Side-chain swaps in a nanobody modelled against a DH domain-containing protein

The starting design was a nanobody (VHH) of 116 residues that lay against a largely helical surface of a DH domain-containing protein from Clupeocephala, using all three CDR loops and part of its framework. Every structure and every effect on binding described here was computed by a predictive model, and none was measured. Residues are numbered sequentially along each chain, not by an antibody scheme.

Target sequence: MHMFEVLTSEASYVRSLRVLNEHFLESRELEEVLIIRDRKTLFSNVLRVLEVSESFLMALENRKEESLVFSDICDIIHFHAQHNFPVYIDYVRNQIYQDKTYTSLMKTNVDFATVITRLQESPQCQRLPFMSFLLLPFQRITRIKILIEVRGIMVTVVVVGRCDVDYKGV

Starting nanobody: EVKLVESGGGLVQPGGSLRLSCAASGSTIRIALMGWYRQTPGKQRDLVADIDIYGSTYYGDSVKGRFTISRDNTKNTVYLQMNSLKPEDTAVYYCYGIDTTIRLYWGQGTQVTVSS

Backbone model:
């Protein structure tokens, strides 16, 4: 994964998390068909994930603004992994419960099934089903983990050198 | 332990097609995300495509519109249909999967060569 690709993919990911928050989590129609326990289980700590992801995106964008040439971002990736990874781990630990709760609701709660089906058909979802939105943090942390583990941070730059730092979750 | 086994690589002419398969075995644990990275000699691995357990797909820009990823959850198998192949697609293709406990698995790699 090229360094510029890290920035653009993080921007796309944050945009999708905002859709998850604004279109699903903040939906009064959806809130009215869920008991509080089920809503908490479905969405887990996704707002915290969004917060740390926005901070990571901002750090990447600020580094881009510091020069005419996109520079090495290995320190930003390392900081993100070290400080924000626990937030993602908490989210991922709940994924099985998100899946079980969704499956149960689709079988037993006709109002939920109707609302969620209609919401995920909205153009802003770009054909991504609701459960795939909920899996996005899992996908994102996986891609970052792969980048770190294979030292796959390629510096794709007009001028700047390569990223050669070994990233560990310290 | 989960084991990923790739198949379907080979030599093909420009404009041709190949279909890769990757089967996960050795555990009943859910593999939440499966897909392929590829590696050209002297370069780092690039994400080609992946697909989650709910059917949502992602494609790298260089393969969008030419490659199609699909998944059979009952077999824990992912397929990559590669059409309109170019010499630039020549690489070792590595299947990957990650389970719901954030364990990352890699296949052995299968060579795809596109040349006349």
């Amino acid at each position: 994964m090229h360094m510029f690709e890290v920035l653009t993919s993080e921007a796309s990911y944050v945009r999708s998390l905002r859709v998850l928050n604004e279109h699903f989590l903040e939906s009064r129609e959806l809130e009215e068909v869920l008991i509080i326990r089920d809503r908490k289980t479905l969405f887990s700590n996704v707002l915290r994930v969004l917060e740390v992801s926005e901070s990571f995106l901002m750090a990447l964008e600020n580094r881009k603004e510091e020069s005419l040439v996109f520079s090495d971002i290995c320190d930003i990736i390392h900081f993100h992994a070290q400080h924000n990874f626990p937030v993602y781990i908490d989210y991922v630990r709940n994924q099985i419960y998100q899946d079980k709760t969704y499956t149960s609701l689709m079988k037993t709660n006709v109002d939920f099934a109707t609302v969620i089906t209609r919401l995920q058909e909205s153009p802003q979802c770009q054909r991504l089903p609701f459960m795939s939105f909920l899996l996005l943090p899992f996908q994102r942390i996986t891609r970052i983990k792969i980048l770190i583990e294979v030292r796959g941070i390629m510096v794709t730059v007009v001028v700047v050198g390569r990223c050669d730092v070994d990233y560990k979750g310290v | 332990e989960v084991k990923l086994v790739e198949s379907g690589g080979g030599l093909v002419q420009p404009g041709g097609s190949l279909r890769l398969s990757c089967a996960a075995s050795g555990s009943t644990i859910r593999i939440a995300l499966m897909g392929w990275y590829r590696q050209t000699p002297g370069k780092q691995r690039d994400l080609v495509a992946d697909i989650d357990i709910y059917g949502s797909t992602y494609y790298g820009d260089s393969v969008k519109g030419r490659f199609t990823i699909s998944r059979d959850n009952t077999k824990n198998t992912v397929y990559l249909q590669m059409n309109s192949l170019k010499p630039e697609d020549t690489a070792v293709y590595y299947c990957y999967g990650i389970d719901t406990t954030i364990r990352l698995y890699w296949g052995q790699g299968t060579q795809v060569t596109v040349s006349s």

The binder's A32, I98 and I102 gathered around target F138, while its Y37, Y96, L104 and W106 surrounded target I146. Polar contacts accompanied these hydrophobic patches: binder R30 and D50 formed salt bridges with target D99 and R143, respectively. Each step introduced swaps into the incumbent, the best design up to that point.

The first step was R30S+D52Y+Y58D. Besides R30, it replaced D52, which hydrogen-bonded to target S132 and Q139, and Y58, which rested on target R143. The variant ranked about the same, so the starting design stayed. In a shifted pose, S30 had no stable partner, Y52 lay against target F138 and Q139, and D58 paired with R143. The new salt bridge may have offset the lost one.

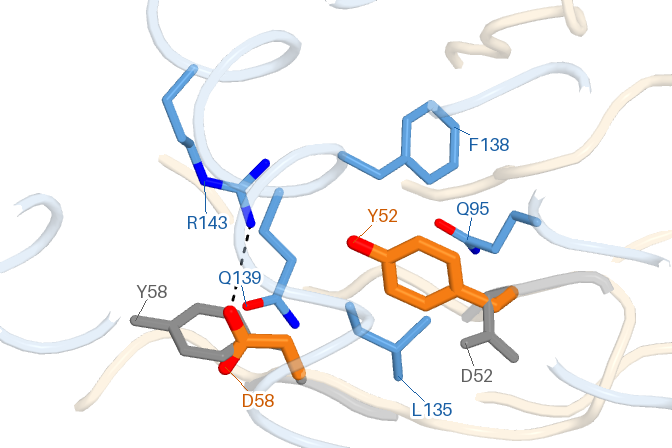
D52Y+Y58D near target F138, Q139 and R143, with old side chains in gray, new ones in orange and target residues in blue. In every panel, a dashed line is a polar contact in that particular model; the text goes by what most predictions agree on, which may be fewer bonds.

Step 2, L33G+Y58F, removed a side chain touching target Q139 and took the hydroxyl off the ring beside R143. Predicted binding was weaker, and the variant could not be placed reliably. Glycine may have loosened CDR1, but no dependable contacts supported an explanation.

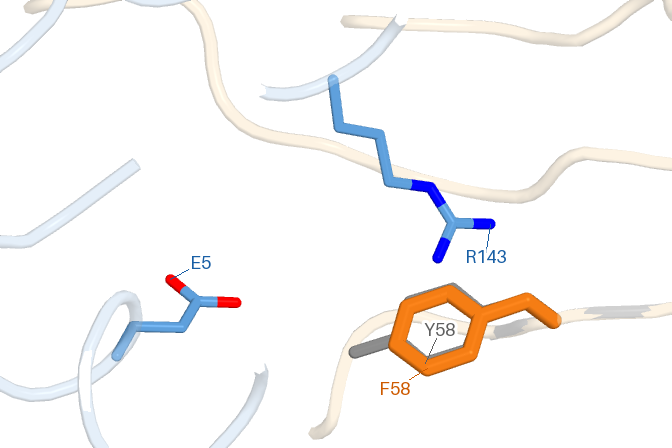
Y58F laid onto the earlier pose, near target E5 and R143.

In step 3, D52Y+Y58E again altered the residues facing target S132, Q139 and R143. Predicted affinity was essentially unchanged, and neither swap was kept. E58 formed a salt bridge with R143 and Y52 met target L135, F138 and Q139, but the binder shifted, and its R30 and Y54 lost their polar bonds to D99. Gains and losses plausibly cancelled.

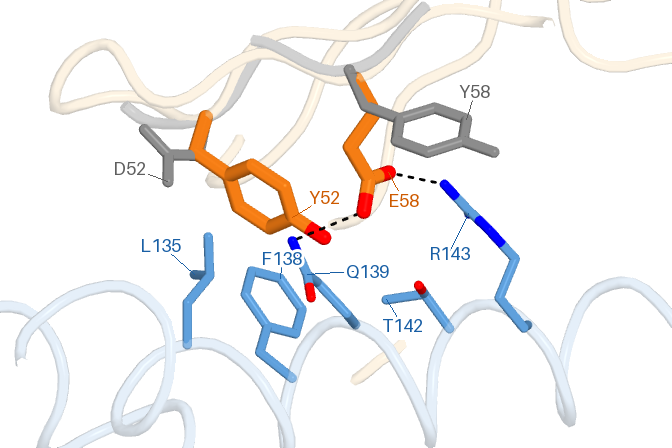
D52Y+Y58E with target L135, F138, Q139 and R143.

Step 4 combined D52A+Y96F, removing the carboxylate bonded to target S132 and Q139 and the hydroxyl of a tyrosine lying on I146. The design ranked lower and had no trustworthy pose. Alanine offers neither aspartate's hydrogen bonds nor tyrosine's packing surface, a possible cause, though Y96F may have contributed.

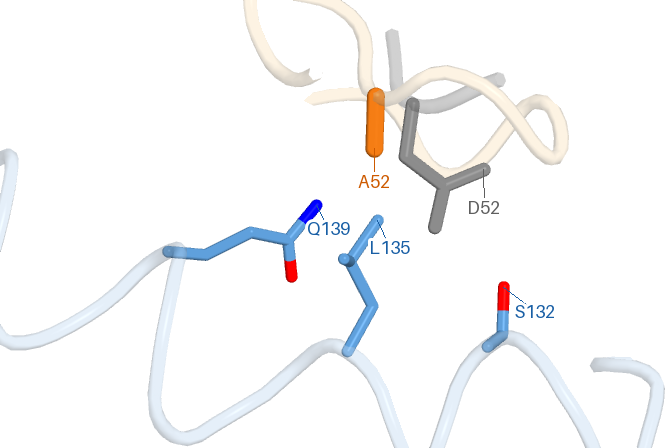
D52A beside target S132, L135 and Q139.

Step 5 was A32L+T101N+L104S. A32 had touched target F138 and L104 target I146, whereas T101 had no lasting contact. The modelled interface improved, and this design became the incumbent. L32 reached target Q95 as well as F138, S104 hydrogen-bonded to target K145, and N101 remained free. Fuller packing at 32 and a polar partner for the lysine could both have helped.

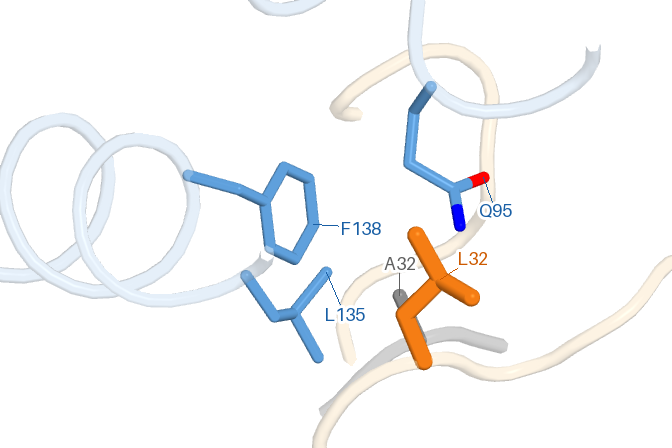
A32L with target Q95, L135 and F138.

In step 6, Y54Q+S56I replaced a tyrosine that bonded to target D99 and lay against M131, S132 and L135, and a serine that grazed L128 and S132. Predicted affinity fell. The pose moved, Q54 retained only L135, and I56 merely brushed target Q139. Glutamine probably could not cover the surface that the ring had.

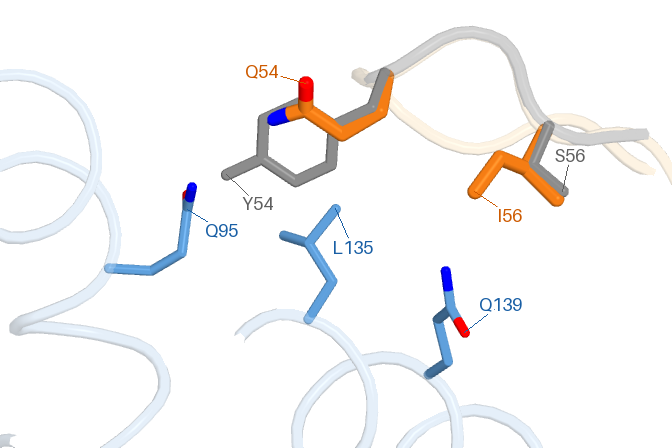
Y54Q+S56I near target Q95, L135 and Q139.

Step 7, D52S+Y54L, changed both CDR2 residues that supplied hydrogen bonds to target S132, Q139 and D99. The variant ranked far worse. In its altered pose, S52 sat by target F138 and L54 against D99, with none of those bonds left. Leucine cannot donate a hydrogen bond to a carboxylate, which likely made it a poor neighbour for D99.

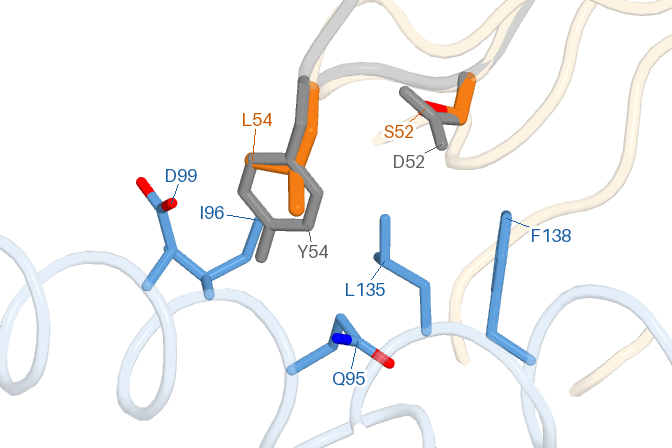
D52S+Y54L with target D99, L135 and F138.

Step 8 brought L32F+D52N, at the leucine touching target Q95 and F138 and the aspartate bonded to S132 and Q139. The modelled interface deteriorated. F32 met target L135 and F138 as the binder shifted, while N52 only skimmed L135 and Q139. Either the ring's bulk or the lost charge could have displaced CDR2.

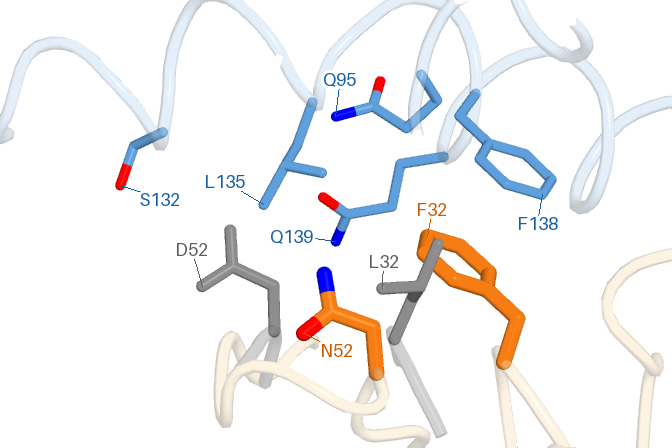
L32F+D52N among target Q95, S132, L135, F138 and Q139.

Step 9, I98V+I102L, reshaped two CDR3 residues on target F138; I98 also touched T142, and I102 touched V92. The design ranked higher and took over as incumbent. V98 kept its partners, and L102 added target I141 while preserving a backbone hydrogen bond to K145. Binder L33 moved from Q139 to T142. The similarly hydrophobic but differently shaped pair seemed to fit the helical surface more closely.

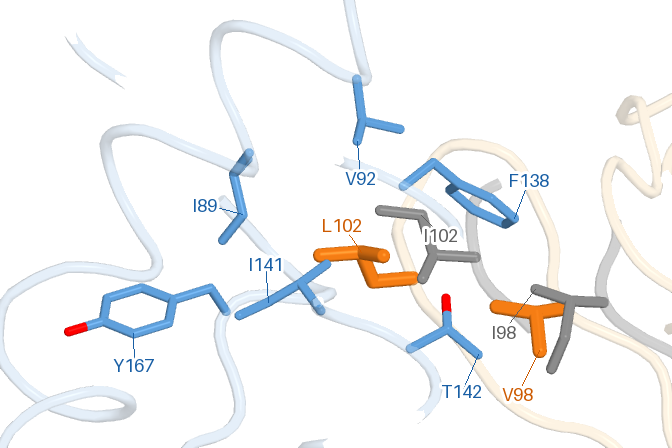
I98V+I102L against target V92, F138, I141 and T142.

In step 10, R30L+S104W replaced the arginine engaging target Q95, I96 and D99 and the serine bonded to K145. Predicted binding was much weaker. L30 found no consistent partner, and W104 spread over target T142, K145 and I146 in a changed pose. The large indole may have pushed the binder aside, although the loss of R30's contacts could also have mattered.

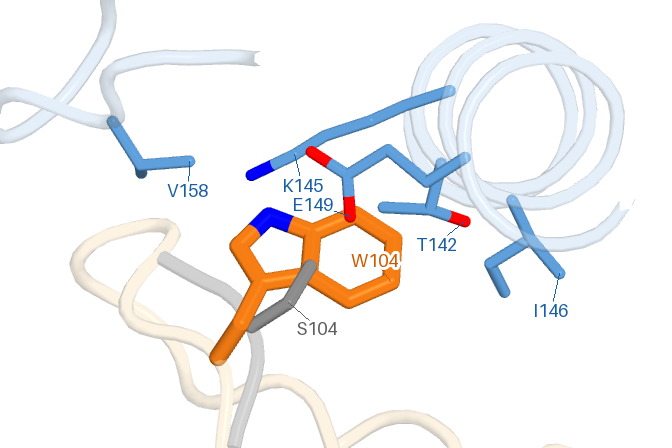
S104W with target T142, K145, I146 and E149.

Step 11 applied L32R+S56L+S104D to residues that, respectively, touched target Q95 and F138, grazed L128 and S132, and bonded to K145. The design ranked far lower, with no reliable placement. Aspartate might have been expected to suit K145, but any benefit was hidden, perhaps by the cost of burying arginine beside F138.

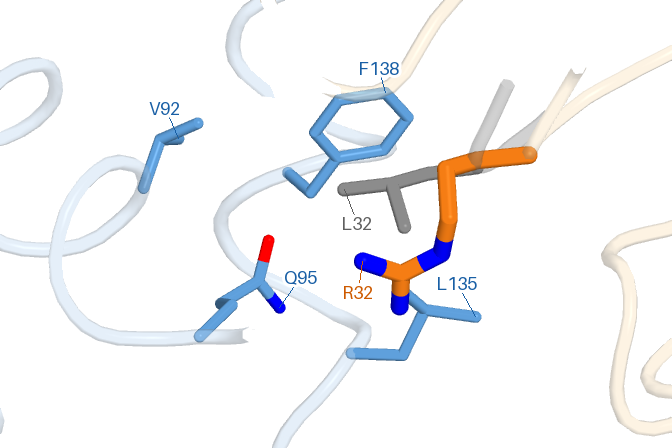
L32R near target V92, Q95, L135 and F138.

Step 12, D50G+D52F, removed the carboxylate paired with target R143 and the one bonded to S132 and Q139. Predicted affinity fell. G50 made no lasting contact, and F52 leaned on target F138 and Q139 in a shifted pose. Aromatic packing apparently did not repay the lost polar bonds.

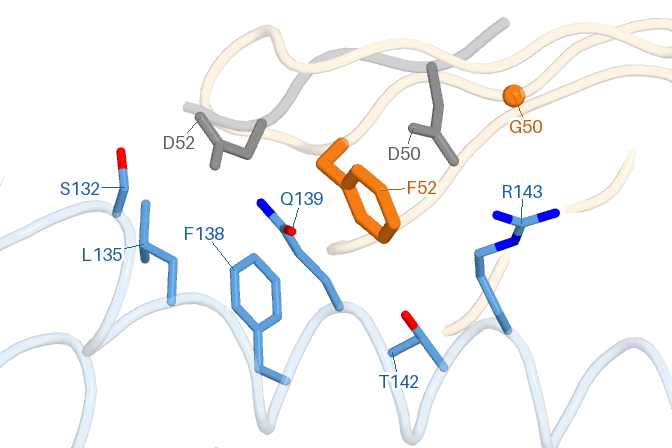
D50G+D52F with target S132, F138, Q139 and R143.

In step 13, L32K+L102I put a charge at the position touching target Q95 and F138 and restored isoleucine where leucine touched V92, F138 and I141. The variant ranked worse. K32 kept only F138, I102 no longer reached I141, and binder R30 lost its salt bridge. This was consistent with a preference for leucine at either site or both.

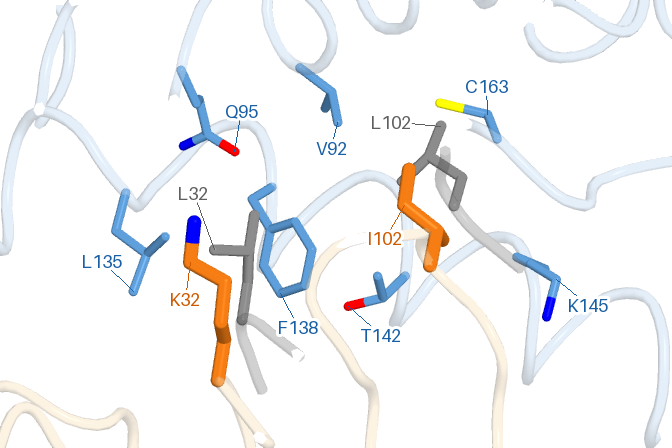
L32K+L102I near target V92, Q95, F138 and K145.

Step 14, D50Y+D52E, returned to the aspartates that held target R143 and the S132 and Q139 pair. The modelled interface deteriorated sharply. E52 took over the salt bridge to R143 and Y50 landed on target I146 as the binder moved. Pairing with R143 thus seemed insufficient in itself; the position of the acid probably mattered too.

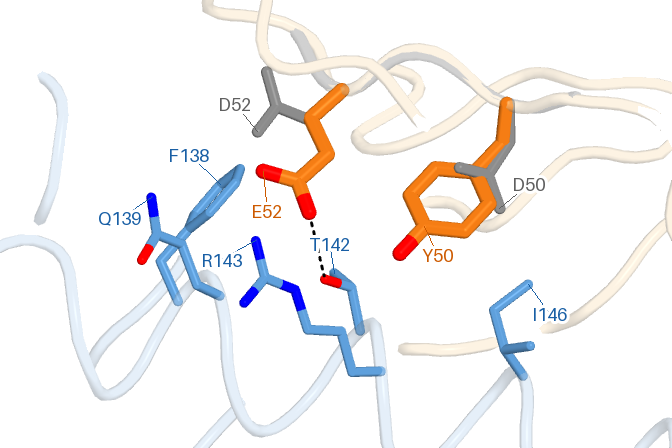
D50Y+D52E with target Q139, R143 and I146.

Step 15 was T100S+S104K. T100 had lightly brushed target V92 and Q95, and S104 had bonded to K145. Predicted affinity fell steeply, and no dependable pose emerged. Repulsion between the new lysine and target K145 was a plausible but unconfirmed cause.

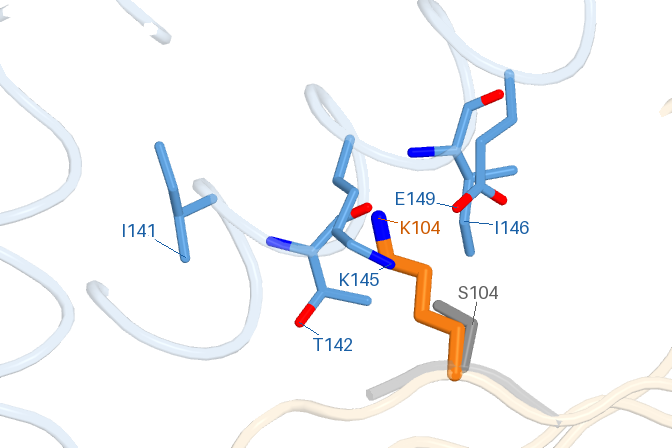
S104K laid onto the earlier pose, near target K145, I146 and E149.

In step 16, L32T+Y54K replaced the leucine on target Q95 and F138 and the tyrosine that bonded to Q95 and D99 while covering M131 and L135. The design ranked far worse, and its position on the target was uncertain. Giving up both leucine and an aromatic ring may have cost more than lysine could gain near D99.

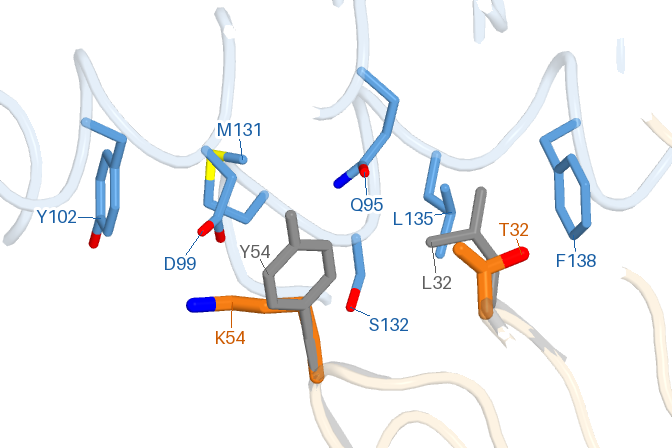
L32T+Y54K laid onto the earlier pose, with target Q95, D99, L135 and F138.

Step 17, Y58E+R103K, changed the tyrosine resting on target R143 and an arginine that scarcely reached K145. Predicted binding was stronger, making this design the incumbent. E58 both lay along R143 and formed a salt bridge with it, while K103 had no regular partner. The pose shifted, bringing binder L32, L33 and Y37 onto target T142, R143 and V150, respectively, and breaking the bonds from R30 to D99 and D52 to S132. The added charge pair was the likeliest benefit, though it was not tested alone.

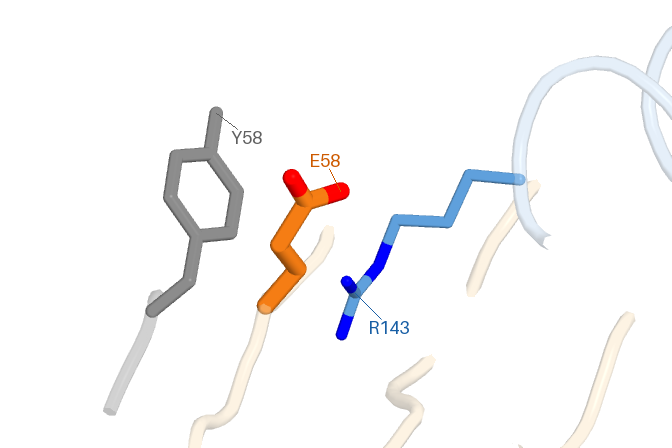
Y58E beside target R143.

Step 18 introduced D52Y+T100K+K103R. D52 had touched target F138 and bonded to Q139, T100 had grazed V92 and R93, and K103 had been free. The variant ranked much lower. Y52 touched F138 and Q139 without the hydrogen bond, K100 just reached V92, R103 stayed free, and binder N101 lost its bond to target R93. Since D52Y had been tolerated in earlier combinations, repulsion between K100 and R93 was a reasonable suspect, though tyrosine might also have suited this pose less.

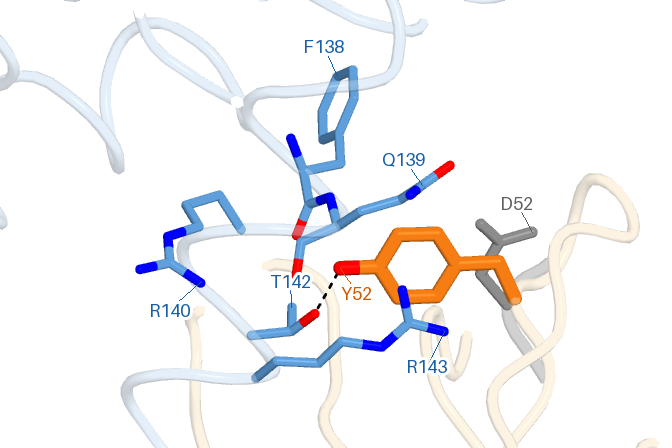
D52Y with target F138, Q139, T142 and R143.

The best design overall was that of step 17, carrying A32L+Y58E+I98V+T101N+I102L+R103K+L104S. It ranked far better than the start, and its interface was predicted with confidence.

Final nanobody: EVKLVESGGGLVQPGGSLRLSCAASGSTIRILLMGWYRQTPGKQRDLVADIDIYGSTEYGDSVKGRFTISRDNTKNTVYLQMNSLKPEDTAVYYCYGVDTNLKSYWGQGTQVTVSS

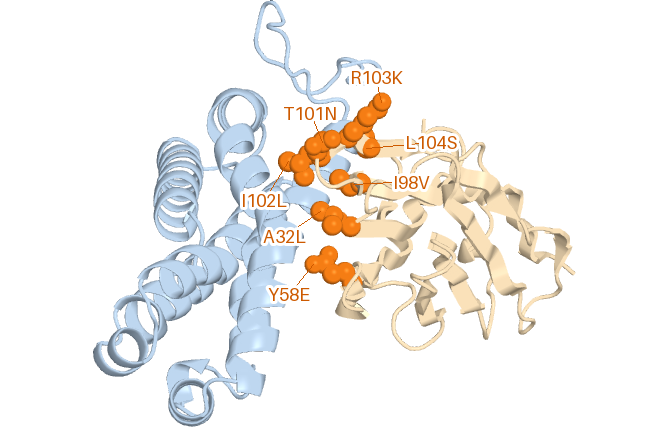
The final complex, with the target in pale blue, the binder in pale orange and side chains that differ from the start as orange spheres.

Although swaps were always judged in groups, the predictions favored aliphatic side chains against the target's helices: binder L32 on F138 and T142, L33 on T142 and R143, V98 on T142 and I146, and L102 on I89 and I141. The binder's aromatic Y37, Y96 and W106 enclosed target I146, and its Y54 covered L135 and F138. Around this core, they favored acids at binder positions 50 and 58 for target R143, aspartate at 52 for Q139, and small polar residues in CDR3, with N101 bonding to target R93 and S104 to E149.

Predicted binding was weaker in combinations that put a charged, polar or aromatic residue at binder position 32, a bulky or charged one at 104, or lysine at 100, and in those that replaced L33, D50 or Y54. Variants lacking D52 at best broke even. The salt bridge to target D99 appeared dispensable, so what the predictions favored most was closely fitted hydrophobic packing flanked by two acids at R143.